The target is an XRE family transcriptional regulator from Alicyclobacillus, possibly a single domain of it.

Target sequence: MMTKTLGQRLKERRLAMQLTVKQAAEMLNMTERGYRYLEADEKRPSIETAVKIEDHFGIPVREMVDDAEHSA

Starting nanobody, numbered sequentially along the chain: QLQLVESGGGLVQAGGSLRLSCTASGFPYSIGWFRQGPGKEREFVASIIASSGSIYYADSVKGRFTISRDNAKNTLYLQMNSLKSEDTAVYYCAARRDDDYDDSNENQYWGKGTRVTVSS

The two are predicted to dock like this:
């Protein structure tokens, strides 16, 4: 069984859509560096960014939830 | 170098069907279809990721269009059913050579396009 991370799903969708990092970052209203952190799984999206990811890339926000809220 | 050749465009009545073909000269990371309607920006239609087999569709074509590959012929197909007037566009076959962060035009390839006209 292979489970793709959010960053892997995002990169795959971006490349399938023939989008540059710059274009994808602009769609999500973020810097190119910030966007690369998302694709590398080094940062989690904010709620606002998660909604934009669903709107533009079709990845449901529910599928972006992780166990981070456990530590709060 | 990757070369892409589209065919299959034409005039079709609303509600009809049409199949587009794209022959590729190699094995790209991804290959798919884009379209540009009159007075509109080019938009994504459908794509296949070669390594994973993942298939993506634009919301506007889900359930009506089917993308597929024949690896023996190195050919990509787009079966378009239940065509609507808003599907009128030039359809482009497009490919990405690899998954690097190189966004140069040497990593992105585009065909010349094939025209699809859907009459009411």
């Amino acid at each position: 069984m292979m489970t793709k991370t959010l960053g892997q799903r995002l990169k795959e969708r971006r490349l399938a859509m023939q989008l540059t990092v710059k274009q994808a970052a602009e769609m999500l209203n973020m810097t190119e560096r910030g966007y690369r952190y998302l694709e590398a799984d080094e940062k989690r999206p904010s709620i606002e960014t998660a909604v934009k990811i669903e709107d533009h890339f079709g990845i449901p926000v529910r599928e972006m939830v992780d166990d981070a809220e456990h530590s709060a | 170098q990757l070369q892409l050749v589209e065919s299959g465009g034409g005039l079709v009545q609303a509600g009809g069907s049409l199949r587009l073909s794209c022959t590729a000269s190699g094995f790209p990371y991804s290959i798919g279809w884009f379209r540009q309607g009159p007075g509109k920006e080019r938009e994504f239609v459908a794509s296949i990721i070669a390594s994973s087999g993942s298939i993506y569709y634009a919301d506007s074509v889900k359930g009506r269009f089917t993308i597929s590959r024949d690896n023996a012929k190195n050919t990509l197909y787009l079966q378009m059913n239940s065509l609507k007037s808003e599907d009128t566009a030039v359809y482009y076959c497009a490919a990405r050579r690899d998954d690097d962060y190189d966004d140069s035009n040497e990593n992105q390839y585009w065909g010349k396009g094939t025209r699809v006209t859907v009459s009411s």

All structures and binding outcomes described here were predicted by a model, and none was measured.

## Variant 1: position 49

The substitution of I to Y at position 49 was computed to be strongly unfavorable relative to the starting design, which stayed the reference. The binder's I49 had rested against E12 and A16, a turn apart on a target helix. With tyrosine there, the nanobody could not be placed reliably. One possible reading is that the larger ring did not fit the way this design approached the helix.

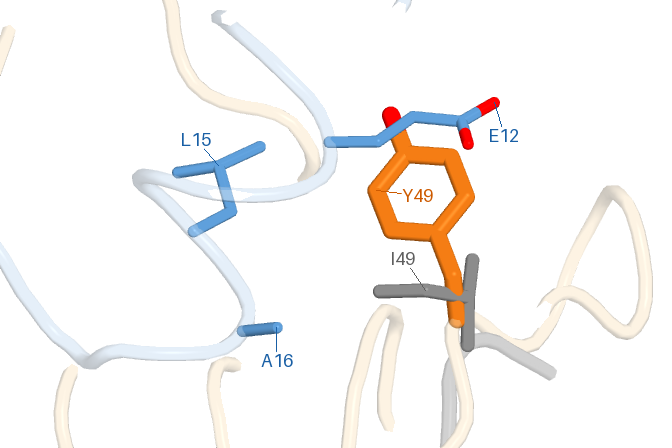
I to Y at position 49, with the old side chain in gray, the new one in orange and target residues E12, L15 and A16 in blue. Only one of the repeated predictions is pictured each time, with dashes for its possible hydrogen bonds; a bond that most other predictions lack is treated as absent in the text.

## Variant 2: position 56

Changing Y to V at position 56 was computed to be unfavorable. The tyrosine had hydrogen-bonded to target E12 while lying across E12, R13 and A16, whereas valine reached only R13. Binder S54 also lost its hydrogen bonds to target K4 and E12. Binder S30 gained contact with target A16, and binder R96 was no longer close to the like-charged target R14, but these changes apparently could not make up for the missing ring and hydroxyl.

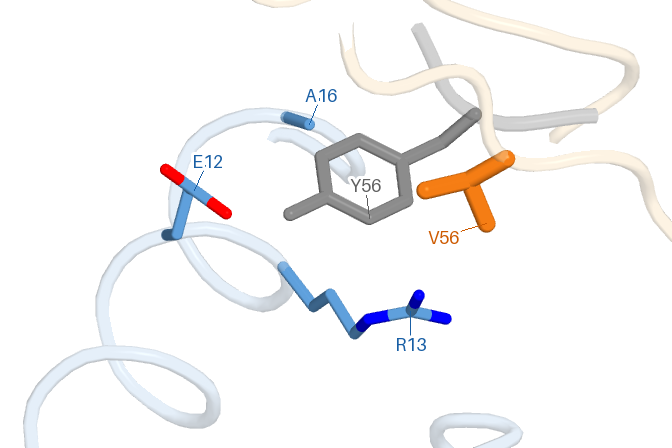
Y to V at position 56, beside target E12, R13 and A16.

## Variant 3: positions 101 and 109

Together, Y to W at position 101 and Y to L at position 109 were computed to be unfavorable. In the reference, Y101 sat among target K11, V21, R36 and E39 and hydrogen-bonded to E39, while Y109 only grazed target Q18. The variant gave no dependable complex. Position 101 had more to lose, including its hydroxyl, but neither substitution was tested alone.

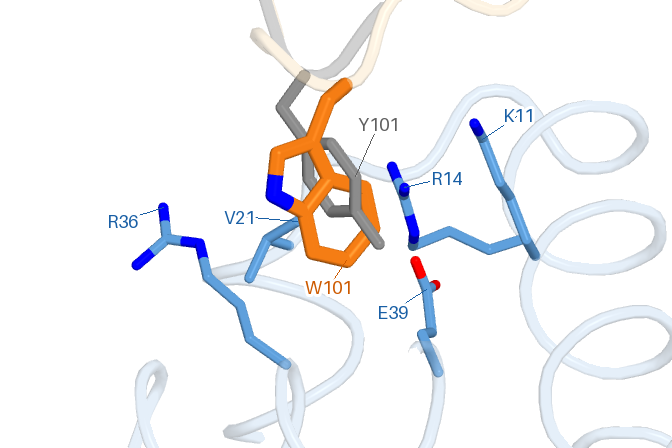
Y to W at position 101, among target K11, R14, V21, R36 and E39.

## Variant 4: positions 29, 52 and 56

This variant combined Y to F at position 29, S to G at position 52 and Y to M at position 56, and it was computed to be unfavorable. Binder Y29 had leaned on target L15, and both S52 and Y56 had hydrogen-bonded to target E12. The new arrangement was too uncertain to read, though taking both hydroxyls away from one carboxylate is a plausible cost.

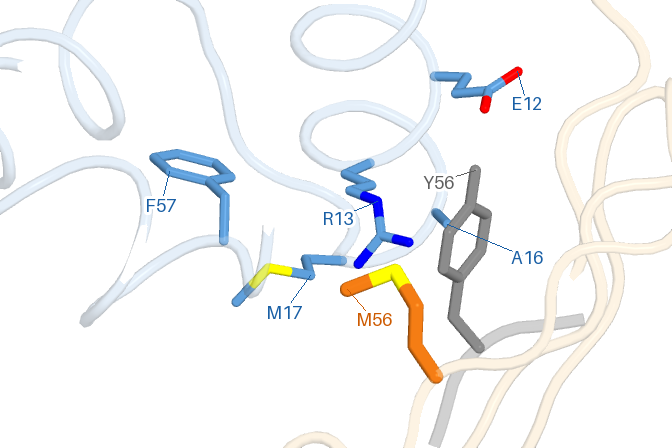
Y to M at position 56, near target E12, R13, A16 and M17.

## Variant 5: positions 29 and 109

An unfavorable result was computed for Y to W at position 29 with Y to L at position 109. The original tyrosines had met target L15 and, faintly, Q18, respectively, and their replacements could not be located with confidence. Leucine at 109 was shared with variant 3, which makes it a suspect without proving it responsible.

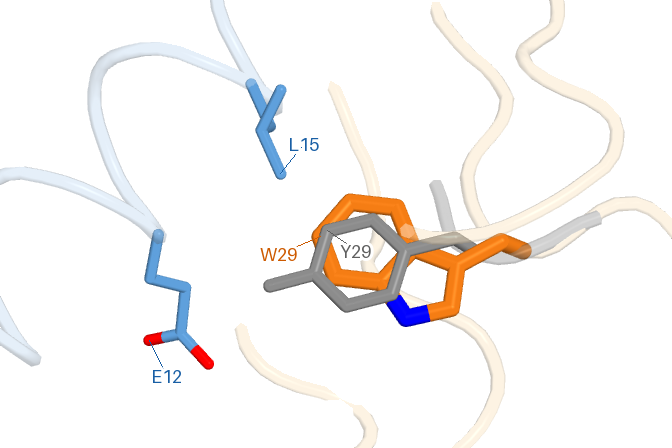
Y to W at position 29, next to target E12 and L15.

## Variant 6: position 108

On its own, Q to Y at position 108 was computed to be favorable, and this variant became the reference. The glutamine, near the end of the binder's CDR3 loop, had only brushed Q18 and T20 in the loop that follows the target helix. Tyrosine packed against both. Its broad ring probably covered surface that the glutamine had left exposed.

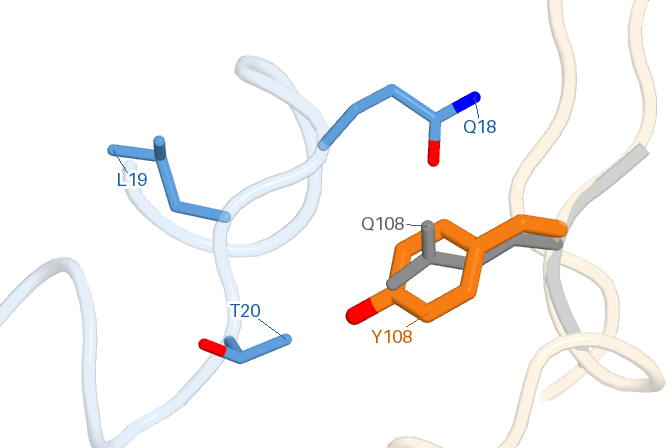
Q to Y at position 108, with target Q18, L19 and T20.

## Variant 7: positions 56, 96 and 108

The combination of Y to D at position 56, R to K at position 96 and Y to A at position 108 was computed to be strongly unfavorable. No trustworthy complex emerged. It removed the rings that had covered target E12, R13 and A16 on one side and Q18 and T20 on the other, and the aspartate may also have repelled E12. Lysine kept the positive charge of binder R96, which had lain on target L15 near R14. These effects cannot be separated.

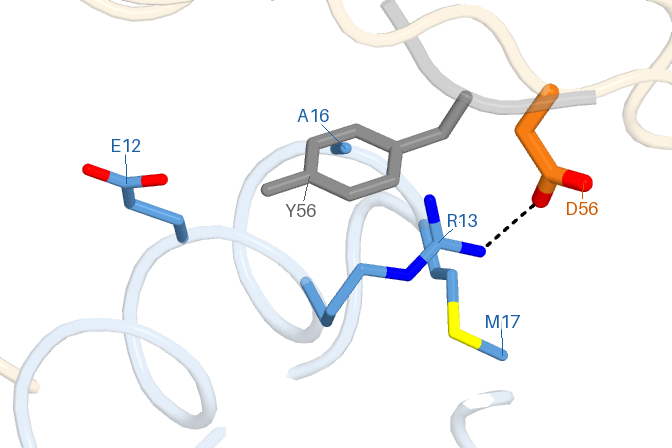
Y to D at position 56, near target E12, R13, A16 and M17.

## Variant 8: positions 49 and 104

Pairing I to Y at position 49 with S to N at position 104 was computed to be strongly unfavorable. Binder I49 had still been seated on target E12 and A16, while S104 had no consistent partner. As in variant 1, the model could not settle on a placement, again suggesting that this binding geometry did not accommodate the tyrosine.

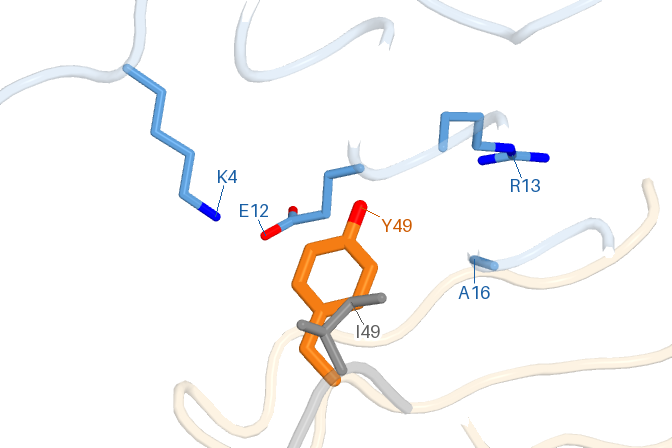
I to Y at position 49, overlaid on the reference pose with target K4, E12, R13 and A16.

## Variant 9: positions 99 and 103

With D to Y at position 99 and D to N at position 103, the design was computed to be far less favorable. The backbone of binder D99 had hydrogen-bonded to target K11, and binder D103 had touched target T20 and bonded to the backbone of V21. The variant's own contacts were unresolved. A changed CDR3 shape or the loss of negative charge near a basic target patch could have contributed.

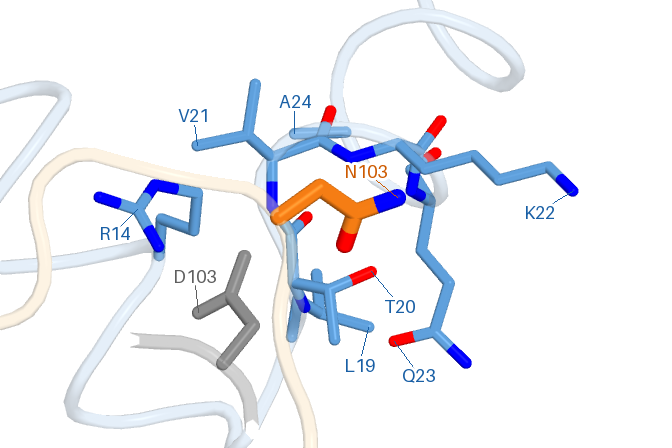
D to N at position 103, superimposed on the reference pose near target T20, V21 and K22.

## Variant 10: positions 30, 96 and 108

This variant made the substitutions S to V at position 30, R to L at position 96 and Y to Q at position 108, the last undoing variant 6. It was computed to be favorable and became the reference.

Valine packed against target L15, which serine had only skimmed. Leucine kept the arginine's contact with L15, added target Q18 and removed a positive charge from beside target R14. The restored glutamine now hydrogen-bonded to Q18, in place of the tyrosine's packing on Q18 and T20.

The nanobody also shifted on the target. The backbones of binder A94 and Y101 gained hydrogen bonds to target Q18 and R14, respectively, and Y101 left target V21 and picked up Q18. Binder F34 lost target M17, and binder D99 lost its bond to K11. Less repulsion and better nonpolar cover for L15 are a reasonable explanation, although no single substitution can be credited.

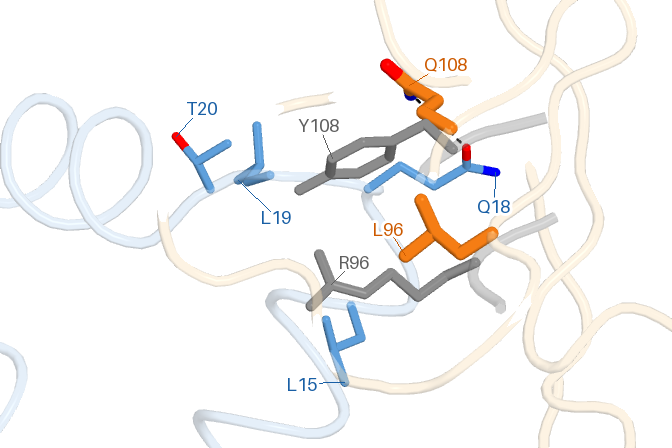
R to L at position 96 and Y to Q at position 108, with target L15, Q18, L19 and T20.

## Variant 11: positions 29 and 104

The pair Y to F at position 29 and S to G at position 104 was computed to be neutral, so the reference was unchanged. Phenylalanine lay against target L15 as tyrosine had, and glycine, like serine, was only marginally in contact with target T20. Neither hydroxyl seemed to matter much here.

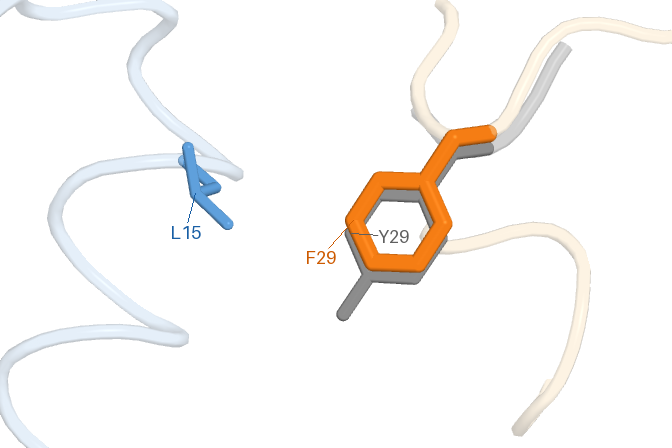
Y to F at position 29, beside target L15.

## Variant 12: position 102

Substituting D to Y at position 102 made little computed difference and was not kept. In the shifted pose, the aspartate formed salt bridges with target R14 and R36. Tyrosine exchanged these for a hydrogen bond to target K11, while preserving the packing and backbone-to-backbone hydrogen bond with target V21. Binder V30 also gained contact with target Q18. The gains may have roughly balanced the lost charge pairing.

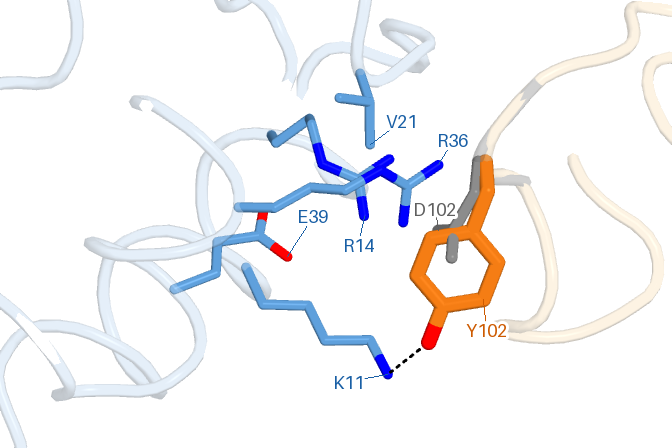
D to Y at position 102, among target K11, R14, V21, R36 and E39.

## Variant 13: positions 103 and 104

A roughly neutral outcome was computed for D to Y at position 103 with S to N at position 104, and neither was carried forward. The aspartate had a mixed environment, bridging to target R36 while sitting near the negative E32. Tyrosine packed and hydrogen-bonded with R36, so it probably gave up an attraction and a repulsion together. Position 104 stayed at the fringe of target T20.

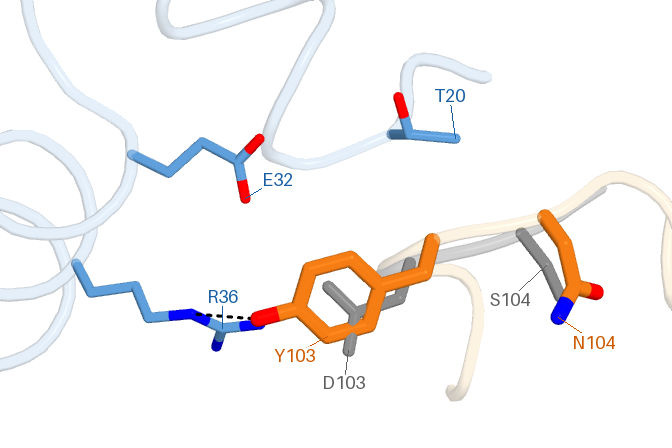
D to Y at position 103 and S to N at position 104, with target T20, E32 and R36.

## Variant 14: positions 56 and 99

Combining Y to D at position 56 with D to F at position 99 was computed to be strongly unfavorable, leaving no reliable binding mode. By now binder D99 made only glancing contact with target K11 and L15, whereas Y56 still held target E12, R13 and A16. Every replacement of Y56 fell in a poorer variant, which points toward that position, though the phenylalanine may have added harm.

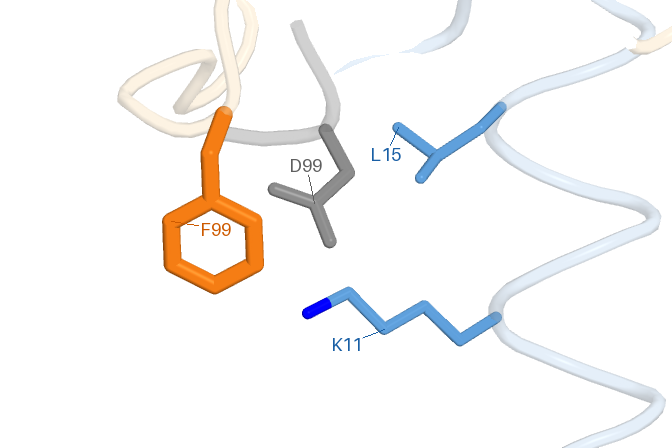
D to F at position 99, laid onto the reference pose beside target K11 and L15.

## Variant 15: positions 94 and 108

The substitutions A to S at position 94 and Q to T at position 108 were computed to be unfavorable. Both positions faced target Q18. Serine still hydrogen-bonded to it, as alanine had through its backbone, but threonine lost the glutamine's bond and scarcely reached it. The shorter side chain at 108 is a likely cause, though it was not isolated.

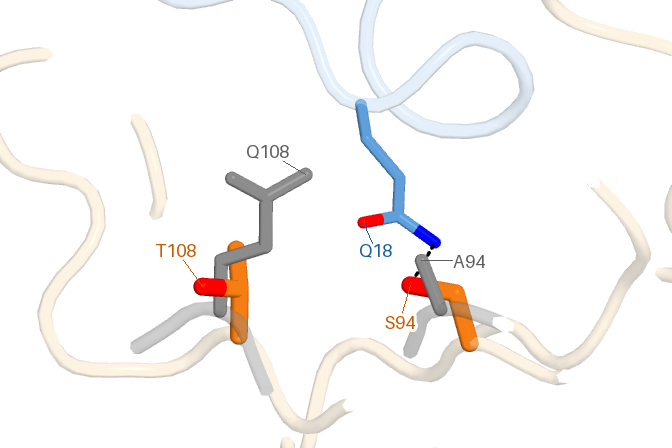
A to S at position 94 and Q to T at position 108, around target Q18.

## Variant 16: positions 49 and 104

Applied to the variant 10 reference, I to Y at position 49 with S to N at position 104 was computed to be favorable, and both were carried forward. Tyrosine retained the isoleucine's packing on target E12 and A16 and added hydrogen bonds to their backbones. Asparagine had no steady contact, where serine had grazed target T20, and binder V30 loosened from target L15.

The same pair had fared very badly in variant 8. The two backgrounds differed at positions 30, 96 and 108, so the shift that accompanied those substitutions may have made room for the ring. The contacts suggest Y49 as the source of the gain, but it was not tested alone in this background.

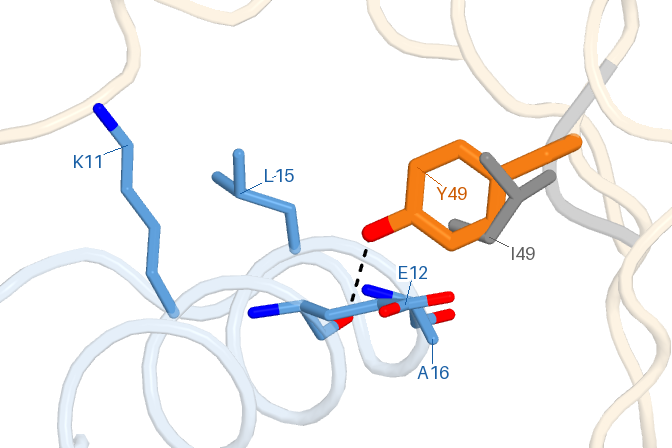
I to Y at position 49, with target K11, E12, L15 and A16.

## Variant 17: position 30

Against the new reference, V to F at position 30 was computed to be strongly unfavorable. Valine had only lightly touched target L15, A16 and Q18, and with phenylalanine the model found no convincing complex. Since serine and valine were both accommodated, the site may be too tight for a ring. Light contact need not mean spare room.

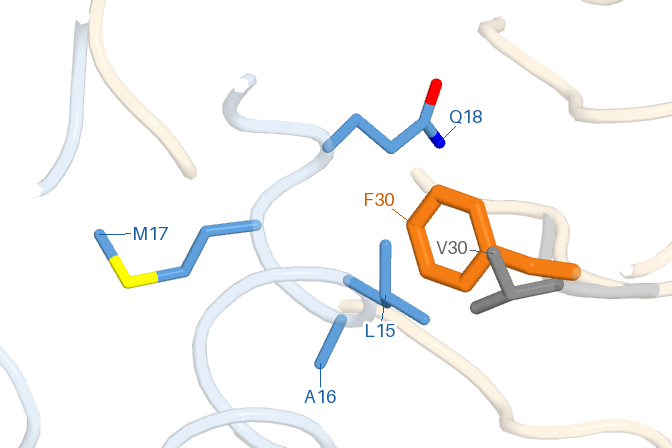
V to F at position 30, overlaid on the reference pose with target L15, A16, M17 and Q18.

## Variant 18: positions 31 and 103

A strongly unfavorable outcome was computed for I to F at position 31 together with D to W at position 103. Binder I31 had been just within reach of target Q18, and D103 had been near the like-charged target E32. The variant could not be positioned with confidence, and these sparse contacts do not explain so large a loss.

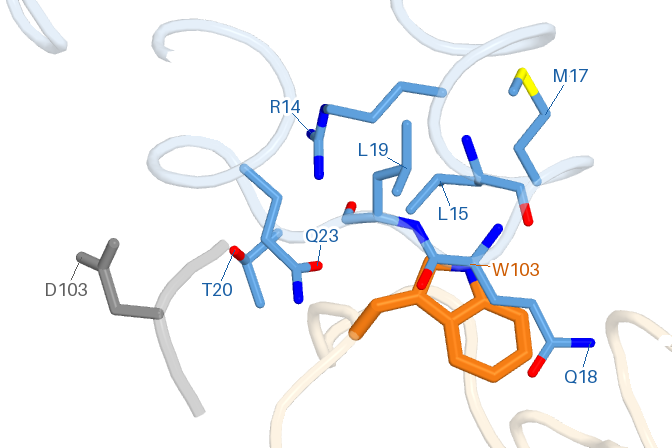
D to W at position 103, superimposed on the reference pose near target R14, Q18, L19 and T20.

## The resulting design

Variant 16 was the best overall and was computed to be far more favorable than the start. It carried S to V at position 30, I to Y at position 49, R to L at position 96 and S to N at position 104, and its interface was predicted with confidence.

Final sequence: QLQLVESGGGLVQAGGSLRLSCTASGFPYVIGWFRQGPGKEREFVASIYASSGSIYYADSVKGRFTISRDNAKNTLYLQMNSLKSEDTAVYYCAALRDDDYDDNNENQYWGKGTRVTVSS

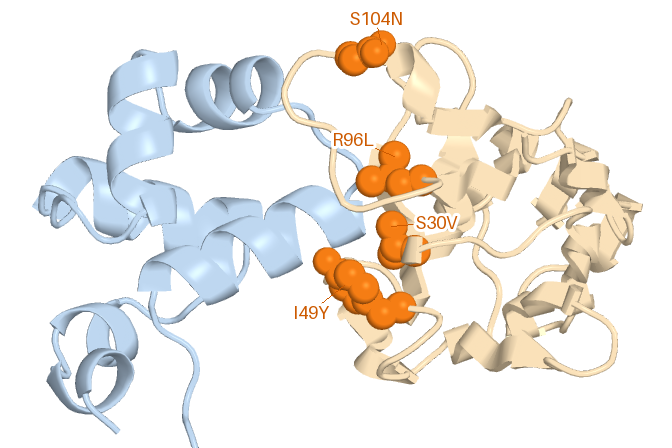
The final complex, with the target in pale blue, the binder in pale orange and side chains that differ from the start as orange spheres.

## What the predictions favor

Along the target helix, the predictions favor tyrosines that both pack and hydrogen-bond. Binder Y56 covered target E12, R13 and A16, and Y49 joined it productively only after the pose had shifted. Near target L15, they favor the combination of a modest nonpolar residue at binder position 30 and leucine at 96, with no positive charge beside target R14.

Target Q18 was the other focus, held by the backbones of binder A94 and A95, the side chain of Q108, and packing from F34, L96 and Y101. Binder F44 and S47 held the neighboring target M17 and A16. Position 102 paired its backbone with target V21 and accepted either aspartate or tyrosine, while position 104 appeared permissive.

The predictions argue against a small or acidic residue at 56 and a bulky ring at 30. Less certainly, because the substitutions came in groups, they also disfavor shortening 108 or putting aromatics at 31 or 99. Tyrosine at 49 is best avoided without the surrounding substitutions that appeared to let it fit.